Student: The target is Tetratricopeptide repeat protein 28 from Osteoglossocephalai, possibly a single domain of it: MKLDKSPFVVVSVIGQELLTASHQGASVVVLEAALKIGTCSLKLRGSVFSALSSAYWSLGNTEKSISYMQQDLEVAKTLGEQELDTCE

The starting nanobody is: QVQLQESGGGLVQAGGSLRLSCTTSGLTPLINVVSWFRQAPGEEREFVGAIRWIGGSTDYADSVKGRFTISRDNAKNTFYLQMNSLKTEDTAVYYCAASLSFSLSRRGSPDYWGQGTQVTVSS

Computed backbone of the complex, before any changes:
């Protein structure tokens, strides 16, 4: 998969780097902003859902962590049915 | 883009140990899981285990649980598969893989694959 410099990708990378640096509160704000920007790529959306699930788990918000994990699972199920992650 | 390179494969006697390495490069902040798969001749690739990018929690196939351990060296973006108590049925080409999401790694559809390294366990 080729990553472009779309606003979604730029904001997502920033959010995930914040998470790696243990800035979980800032990370969820930035990653949720990426979701509002949106992307046609199911794989990229799944990446953000996975990161948000991890971030909220670290913050002690198990309800939101589980919710994002479920959305990650739904993306994977959809990709299995489509065979390809196509942006149209 | 993420690139993966395995190393450390070889010939080992049953009961022995071997450590595989997977060096990653590219856009690693979007990767959430690194996993190991293996494929014996004439068989489909099978999941061996995975480690989450954040938090480092691991999951293993039942056939290797207790014998194999996955770990990470954050400083070098390197992941390891420590294989102990090796059996002849562990003989396979071992692949390192990276996935954008947790659920994609569990479906056997990782987004990036290494070239593989041969492990041969003799009796």
């Amino acid at each position: 998969m080729k990553l472009d410099k779309s606003p979604f990708v730029v904001v997502s990378v920033i959010g995930q780097e914040l998470l790696t640096a243990s800035h979980q509160g800032a990370s969820v704000v930035v990653l949720e902003a990426a979701l509002k920007i949106g992307t046609c790529s199911l794989k990229l959306r799944g990446s953000v859902f996975s990161a948000l699930s991890s971030a909220y788990w670290s913050l002690g918000n198990t309800e939101k962590s589980i919710s994002y994990m479920q959305q990650d699972l739904e993306v994977a199920k959809t990709l299995g049915e489509q065979e390809l992650d196509t942006c149209e | 883009q993420v690139q993966l390179q395995e190393s450390g494969g070889g010939l080992v006697q049953a009961g022995g140990s071997l450590r595989l390495s997977c060096t990653t490069s590219g856009l690693t902040p979007l990767i959430n899981v690194v996993s190991w798969f293996r494929q014996a001749p004439g068989e489909e690739r099978e999941f061996v285990g995975a480690i989450r990018w954040i938090g480092g929690s691991t999951d293993y196939a039942d056939s290797v649980k207790g014998r194999f351990t996955i770990s990470r060296d954050n400083a070098k973006n390197t992941f390891y598969l420590q294989m102990n108590s090796l059996k002849t049925e562990d003989t396979a080409v071992y692949y390192c893989a990276a996935s954008l999401s947790f659920s994609l790694s569990r479906r056997g559809s990782p987004d990036y694959w290494g070239q593989g390294t041969q492990v041969t366990v003799s009796s």

Tutor: Every structure and binding outcome here is a prediction, with no laboratory measurement behind it.

Student: Numbering sequentially along each chain, what does changing the binder's asparagine 32 to threonine do?

Tutor: Predicted binding is about the same. In CDR1, asparagine hydrogen bonds to the target's Ser47 and touches Ser50, while threonine keeps only the Ser50 contact. Those bonds seem to add little here, and the parent sequence stays as it is.

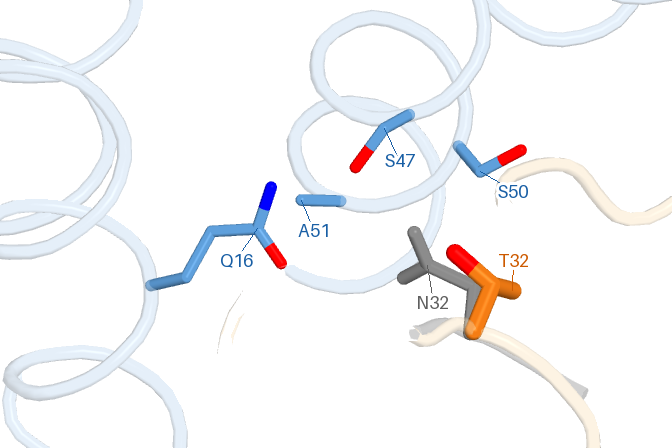
Asparagine 32 to threonine, with the old side chain gray, the new one orange, and target Gln16, Ser47, Ser50 and Ala51 blue. Throughout, dashed lines are the polar contacts of just the one model drawn; only those that persist from model to model count as bonds in the text.

Student: What about arginine 52 to serine with tyrosine 112 to valine?

Tutor: The pair is predicted to weaken binding and is dropped. Arg52 in CDR2 grazes the target's Met69, and Tyr112 in CDR3 grazes its Met1. Neither smaller replacement makes steady contact, and the binder's Ile54 loses target Thr20. Lost reach may be the cause, but neither mutation can be singled out.

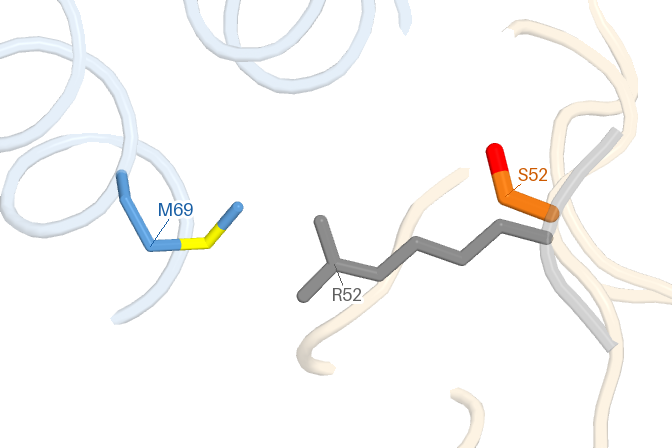
Arginine 52 to serine, shown with target Met69.

Student: And leucine 100 to phenylalanine with serine 105 to alanine, both in CDR3?

Tutor: These are predicted to boost binding, and both enter the parent sequence. Leu100 lies against the target's Met1 and Lys43. Phenylalanine gives up Met1 but rests on Lys43, Leu44 and Ser47, with a backbone hydrogen bond to Ser47. Contacts also rearrange in the other loops, where Arg52 gains a hydrogen bond to target Ser50 and Asn32 loses its contact with it.

Position 105 makes no steady contact either way. A ring covering this partly nonpolar patch is therefore the likelier explanation, though it isn't tested alone.

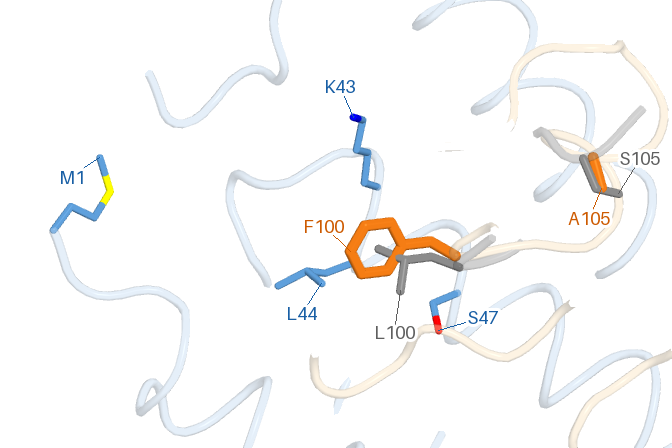
Leucine 100 to phenylalanine and serine 105 to alanine, with target Met1, Lys43, Leu44 and Ser47.

Student: What happens with phenylalanine 100 to tryptophan and arginine 107 to lysine?

Tutor: Predicted binding is far weaker, so neither is kept. In the parent sequence, Phe100 covers the target's Lys43, Leu44 and Ser47, and Arg107 in CDR3 lies along its Leu73, Ala76 and Lys77. The variant cannot be placed reliably, leaving no new contacts to compare. Tryptophan may be too bulky, but lysine could also contribute.

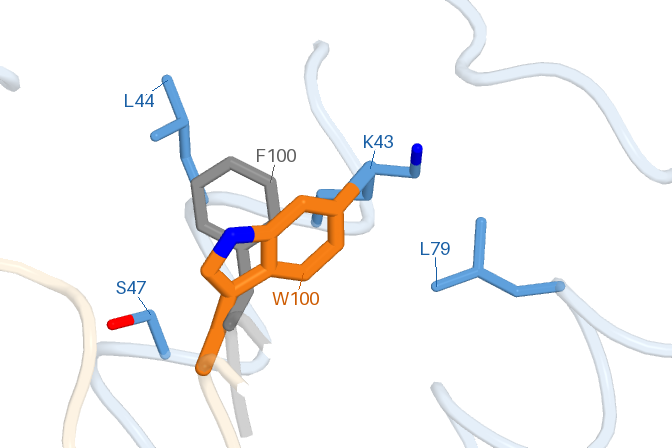
Phenylalanine 100 to tryptophan, with target Lys43, Leu44, Ser47 and Leu79.

Student: How does arginine 52 to leucine fare?

Tutor: It is superior by the score and is carried forward. Leucine replaces arginine's hydrogen bond to target Ser50 with close packing against the same residue. The binder's Ser57 also gains a hydrogen bond to target Ser54, and its Ser101 meets target Gly46. Perhaps a compact, uncharged side chain lets the loops settle better, while the earlier serine was too short.

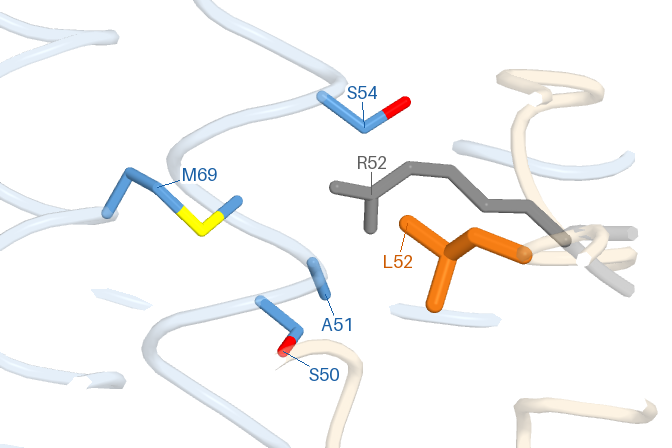
Arginine 52 to leucine, with target Ser50, Ala51, Ser54 and Met69.

Student: And arginine 107 to leucine?

Tutor: This is predicted to strengthen binding, and it joins the parent sequence. Leucine keeps the contacts with target Ala76 and Lys77 and adds Leu73, which arginine doesn't reach in this comparison. That stretch of helix offers nonpolar surface beside a positive charge, so leucine plausibly fits well while removing repulsion from Lys77.

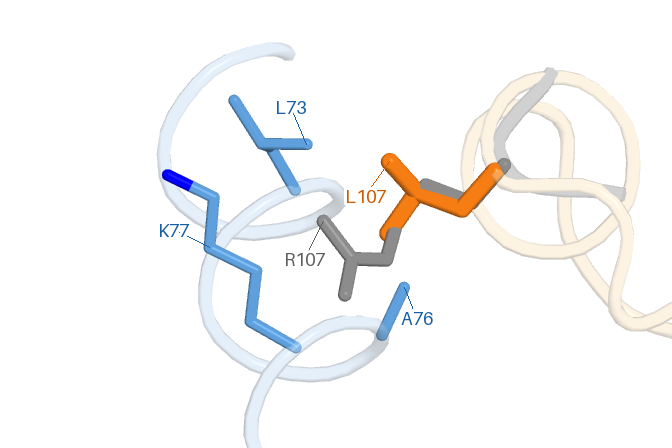
Arginine 107 to leucine, with target Leu73, Ala76 and Lys77.

Student: What does tryptophan 53 to isoleucine do in CDR2?

Tutor: It is predicted to diminish binding, so tryptophan stays. Neither residue touches the target steadily, and direct contacts don't explain the result. Elsewhere, the binder's Leu52 and Phe100 lose packing against target Ser50 and Ser47, respectively, while Asn32 and Phe102 gain contacts. The tryptophan may help shape the loops.

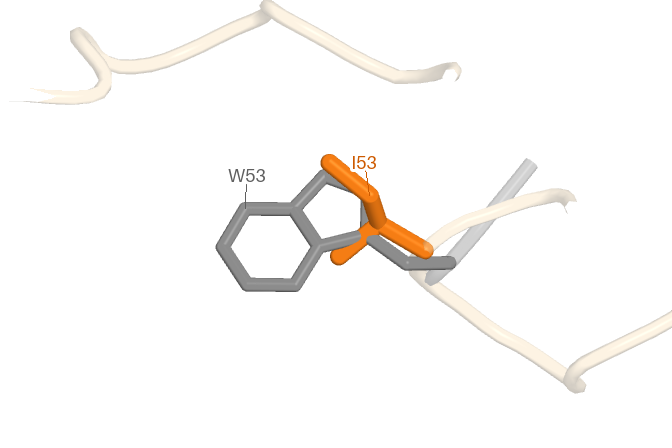
Tryptophan 53 to isoleucine, with no target residue near enough to draw.

Student: What about phenylalanine 102 to methionine with serine 109 to leucine?

Tutor: Predicted binding is stronger, and both CDR3 mutations are adopted. Position 102 keeps its hydrogen bond to target Ser50, which uses the binder's backbone and so needs no ring. Ser109 has no steady contact, whereas leucine just brushes the target's Ala76 and Gly80. Such small differences don't clearly explain the gain or show which mutation provides it.

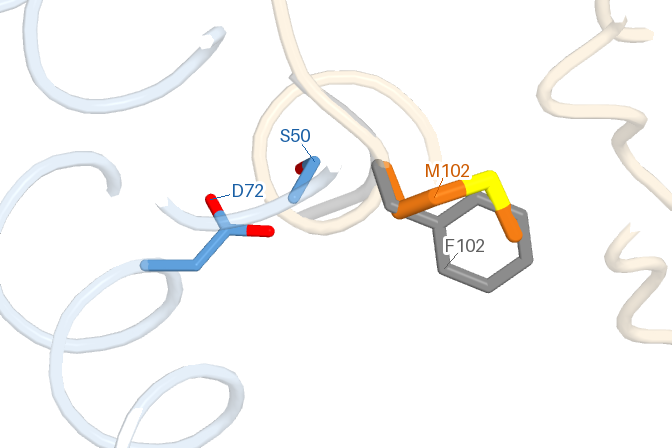
Phenylalanine 102 to methionine, with target Ser50 and Asp72.

Student: And aspartate 111 to tyrosine, also in CDR3?

Tutor: That is inferior by the score and is set aside. Aspartate forms a salt bridge with the target's Lys43. Tyrosine still leans against the lysine but has no negative charge to offer it. Contacts around target Ser47 also shift, though the lost charge pair is the simplest explanation.

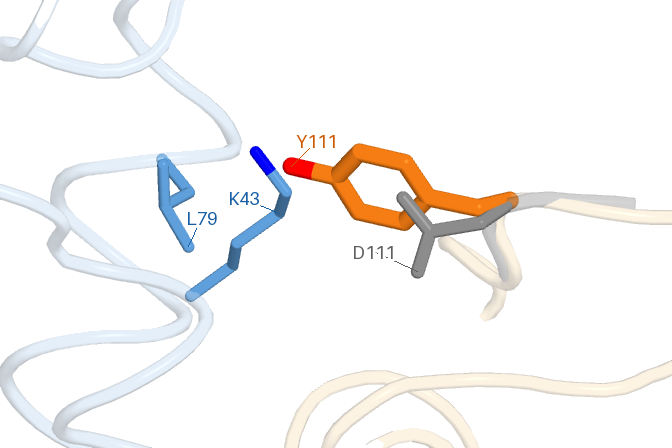
Aspartate 111 to tyrosine, with target Lys43 and Leu79.

Student: How about leucine 104 to glutamate with leucine 109 to isoleucine?

Tutor: Together they are predicted to weaken binding greatly, and the parent sequence stands. Leu104 in CDR3 sits against the target's Ala76 and Leu79, with Leu109 at the fringe nearby. Both replacements leave that patch and contact target Lys43 instead. A charged glutamate probably suits the nonpolar site poorly, although isoleucine's share is unknown.

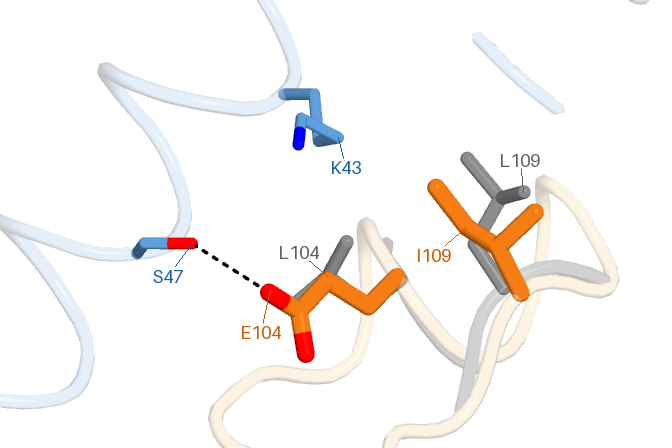
Leucine 104 to glutamate and leucine 109 to isoleucine, with target Lys43 and Ser47 and the old binder laid onto the new pose.

Student: What comes of phenylalanine 100 to valine with serine 103 to isoleucine?

Tutor: Predicted binding is much weaker, and both are discarded. Valine keeps target Lys43 and Ser47 but no longer reaches Leu44. Ser103 in CDR3 hydrogen bonds to the target's Asp72 and the backbone of Leu73, whereas isoleucine only presses against them and Ala76. The binder's Leu107 also loses target Leu73 and Lys77. Either mutation could be costly.

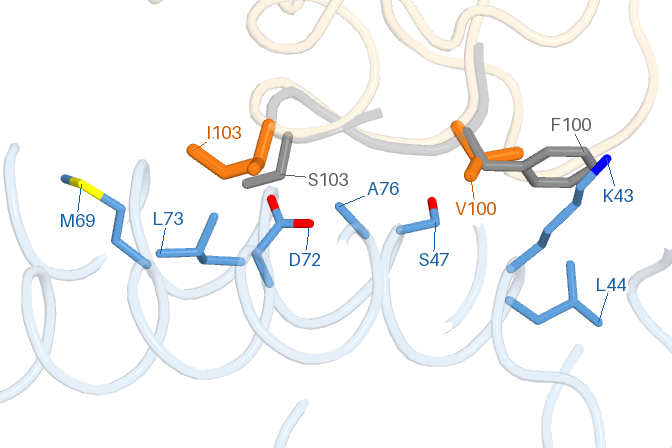
Serine 103 to isoleucine and phenylalanine 100 to valine, with target Lys43, Leu44, Ser47, Met69, Asp72, Leu73 and Ala76.

Student: And isoleucine 54 to valine in CDR2?

Tutor: Predicted binding is essentially unchanged, so isoleucine remains. The shorter valine loses target Leu19 but keeps Gln16 and the backbone bond with Thr20, and gains further hydrogen bonding to Thr20. The loss and gain may offset each other.

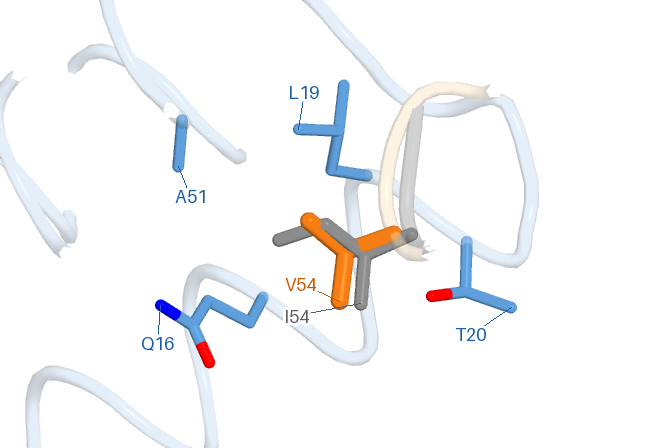
Isoleucine 54 to valine, with target Gln16, Leu19, Thr20 and Ala51.

Student: What about leucine 52 to valine with aspartate 111 to asparagine?

Tutor: The pair is far inferior by the score and is not kept. The binder adopts a different pose, with position 52 moving from target Ser50 to Met69. Neutral Asn111 loses the salt bridge and any steady target contact. That agrees with the tyrosine trial in suggesting that the charge matters, but valine may contribute too.

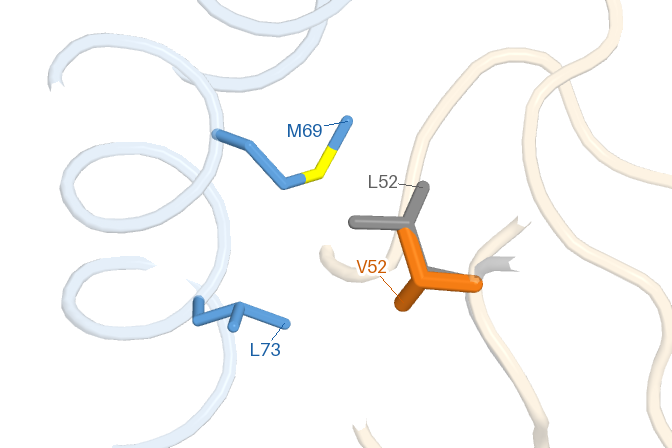
Leucine 52 to valine, with target Met69 and Leu73 and the old binder laid onto the new pose.

Student: And leucine 30 to tyrosine with aspartate 111 to alanine?

Tutor: These are predicted to diminish binding sharply, so the parent sequence is unchanged. Leu30 in CDR1 nestles among the target's Ser12, Gln16 and Leu44, with its backbone bonded to Ser47. In the variant's shifted pose, tyrosine only skims target Thr20 and Ser54, and Ala111 has no steady contact. The ring may be too large for leucine's niche, but its effect can't be separated from the missing salt bridge.

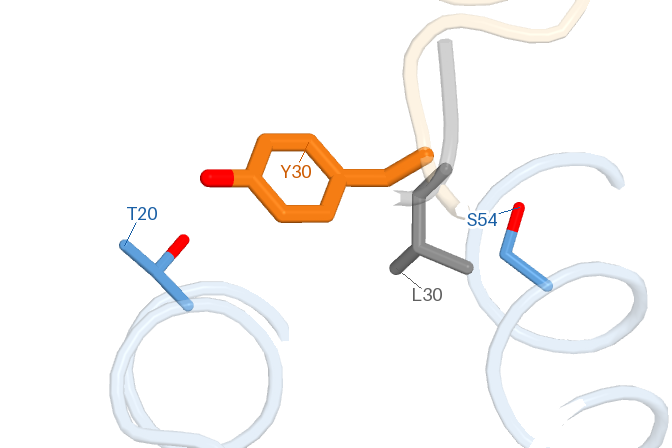
Leucine 30 to tyrosine, with target Thr20 and Ser54 and the old binder laid onto the new pose.

Student: How do phenylalanine 100 to alanine and serine 103 to threonine fare?

Tutor: Predicted binding is far weaker, and neither is retained. No dependable pose emerges, so any explanation rests on the old contacts. Alanine removes the ring that covers target Lys43, Leu44 and Ser47. Threonine keeps a hydroxyl, but its extra methyl might crowd the site by target Asp72 and Leu73.

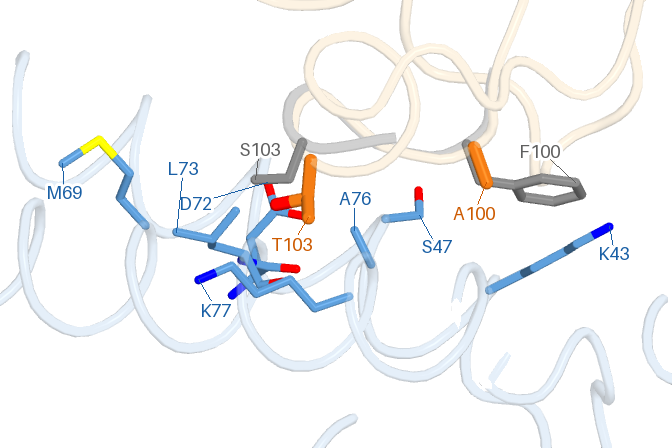
Serine 103 to threonine and phenylalanine 100 to alanine, laid onto the earlier design's pose, with target Lys43, Ser47, Met69, Asp72, Leu73, Ala76 and Lys77.

Student: What does serine 103 to valine do alone?

Tutor: It is predicted to weaken binding, so serine stays. Valine keeps the backbone hydrogen bond to target Asp72 and adds contact with Ala76, but loses the hydroxyl's bonds to Asp72 and Leu73. As with isoleucine, the binder's Leu107 loses target Leu73 and Lys77. The site seems to want both polarity and small size, which would fit the threonine variant too.

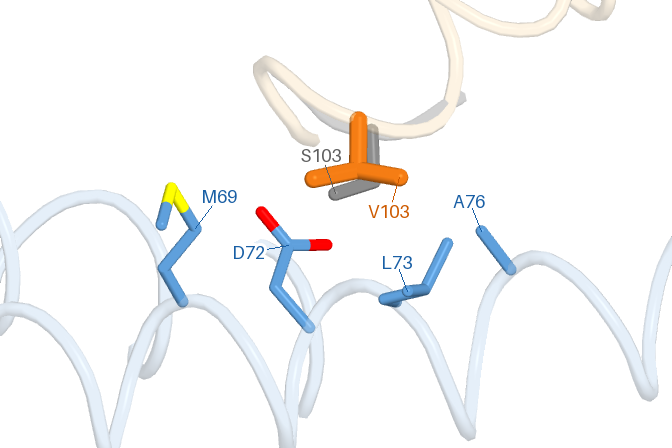
Serine 103 to valine, with target Met69, Asp72, Leu73 and Ala76.

Student: And leucine 104 to methionine?

Tutor: The two are about level by the score, and leucine is retained. Both lie against the target's Ala76 and Leu79. Considered alongside the glutamate variant, this suggests that nonpolar character matters more here than exact shape.

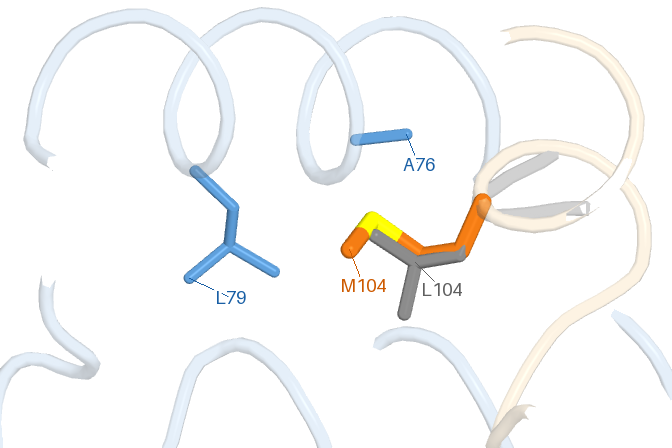
Leucine 104 to methionine, with target Ala76 and Leu79.

Student: Which design is best overall?

Tutor: It is the one carrying Leu52, Phe100, Met102, Ala105, Leu107 and Leu109. Its predicted binding is far stronger than the starting nanobody's, and its interface is modelled with confidence.

Its sequence is: QVQLQESGGGLVQAGGSLRLSCTTSGLTPLINVVSWFRQAPGEEREFVGAILWIGGSTDYADSVKGRFTISRDNAKNTFYLQMNSLKTEDTAVYYCAASFSMSLARLGLPDYWGQGTQVTVSS

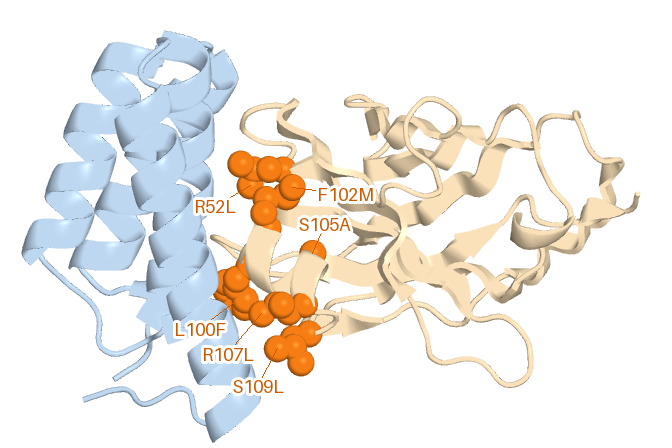
The whole final complex, with the target pale blue, the binder pale orange, and side chains that differ from the start as orange spheres.

Student: So what does this target want from a binder?

Tutor: The predictions favor nonpolar side chains of moderate size around a few polar anchors, mostly in CDR3. That means the binder's Phe100 over target Lys43, Leu44 and Ser47, leucine or methionine at 104 against target Ala76 and Leu79, and Leu107 along target Leu73 to Lys77. The anchors are the binder's small Ser103, bonded to target Asp72 and Leu73, and its negatively charged Asp111, paired with target Lys43. In the other loops, the predictions favor keeping Leu30, Leu52 and Trp53, while 32 tolerates threonine and 54 tolerates valine.

They disfavor arginine at 52 or 107, valine at 103, isoleucine at 53, and losing the charge at 111. Tyrosine at 30, glutamate at 104, and much larger or smaller residues at 100 also look best avoided, though that evidence comes only from paired mutations.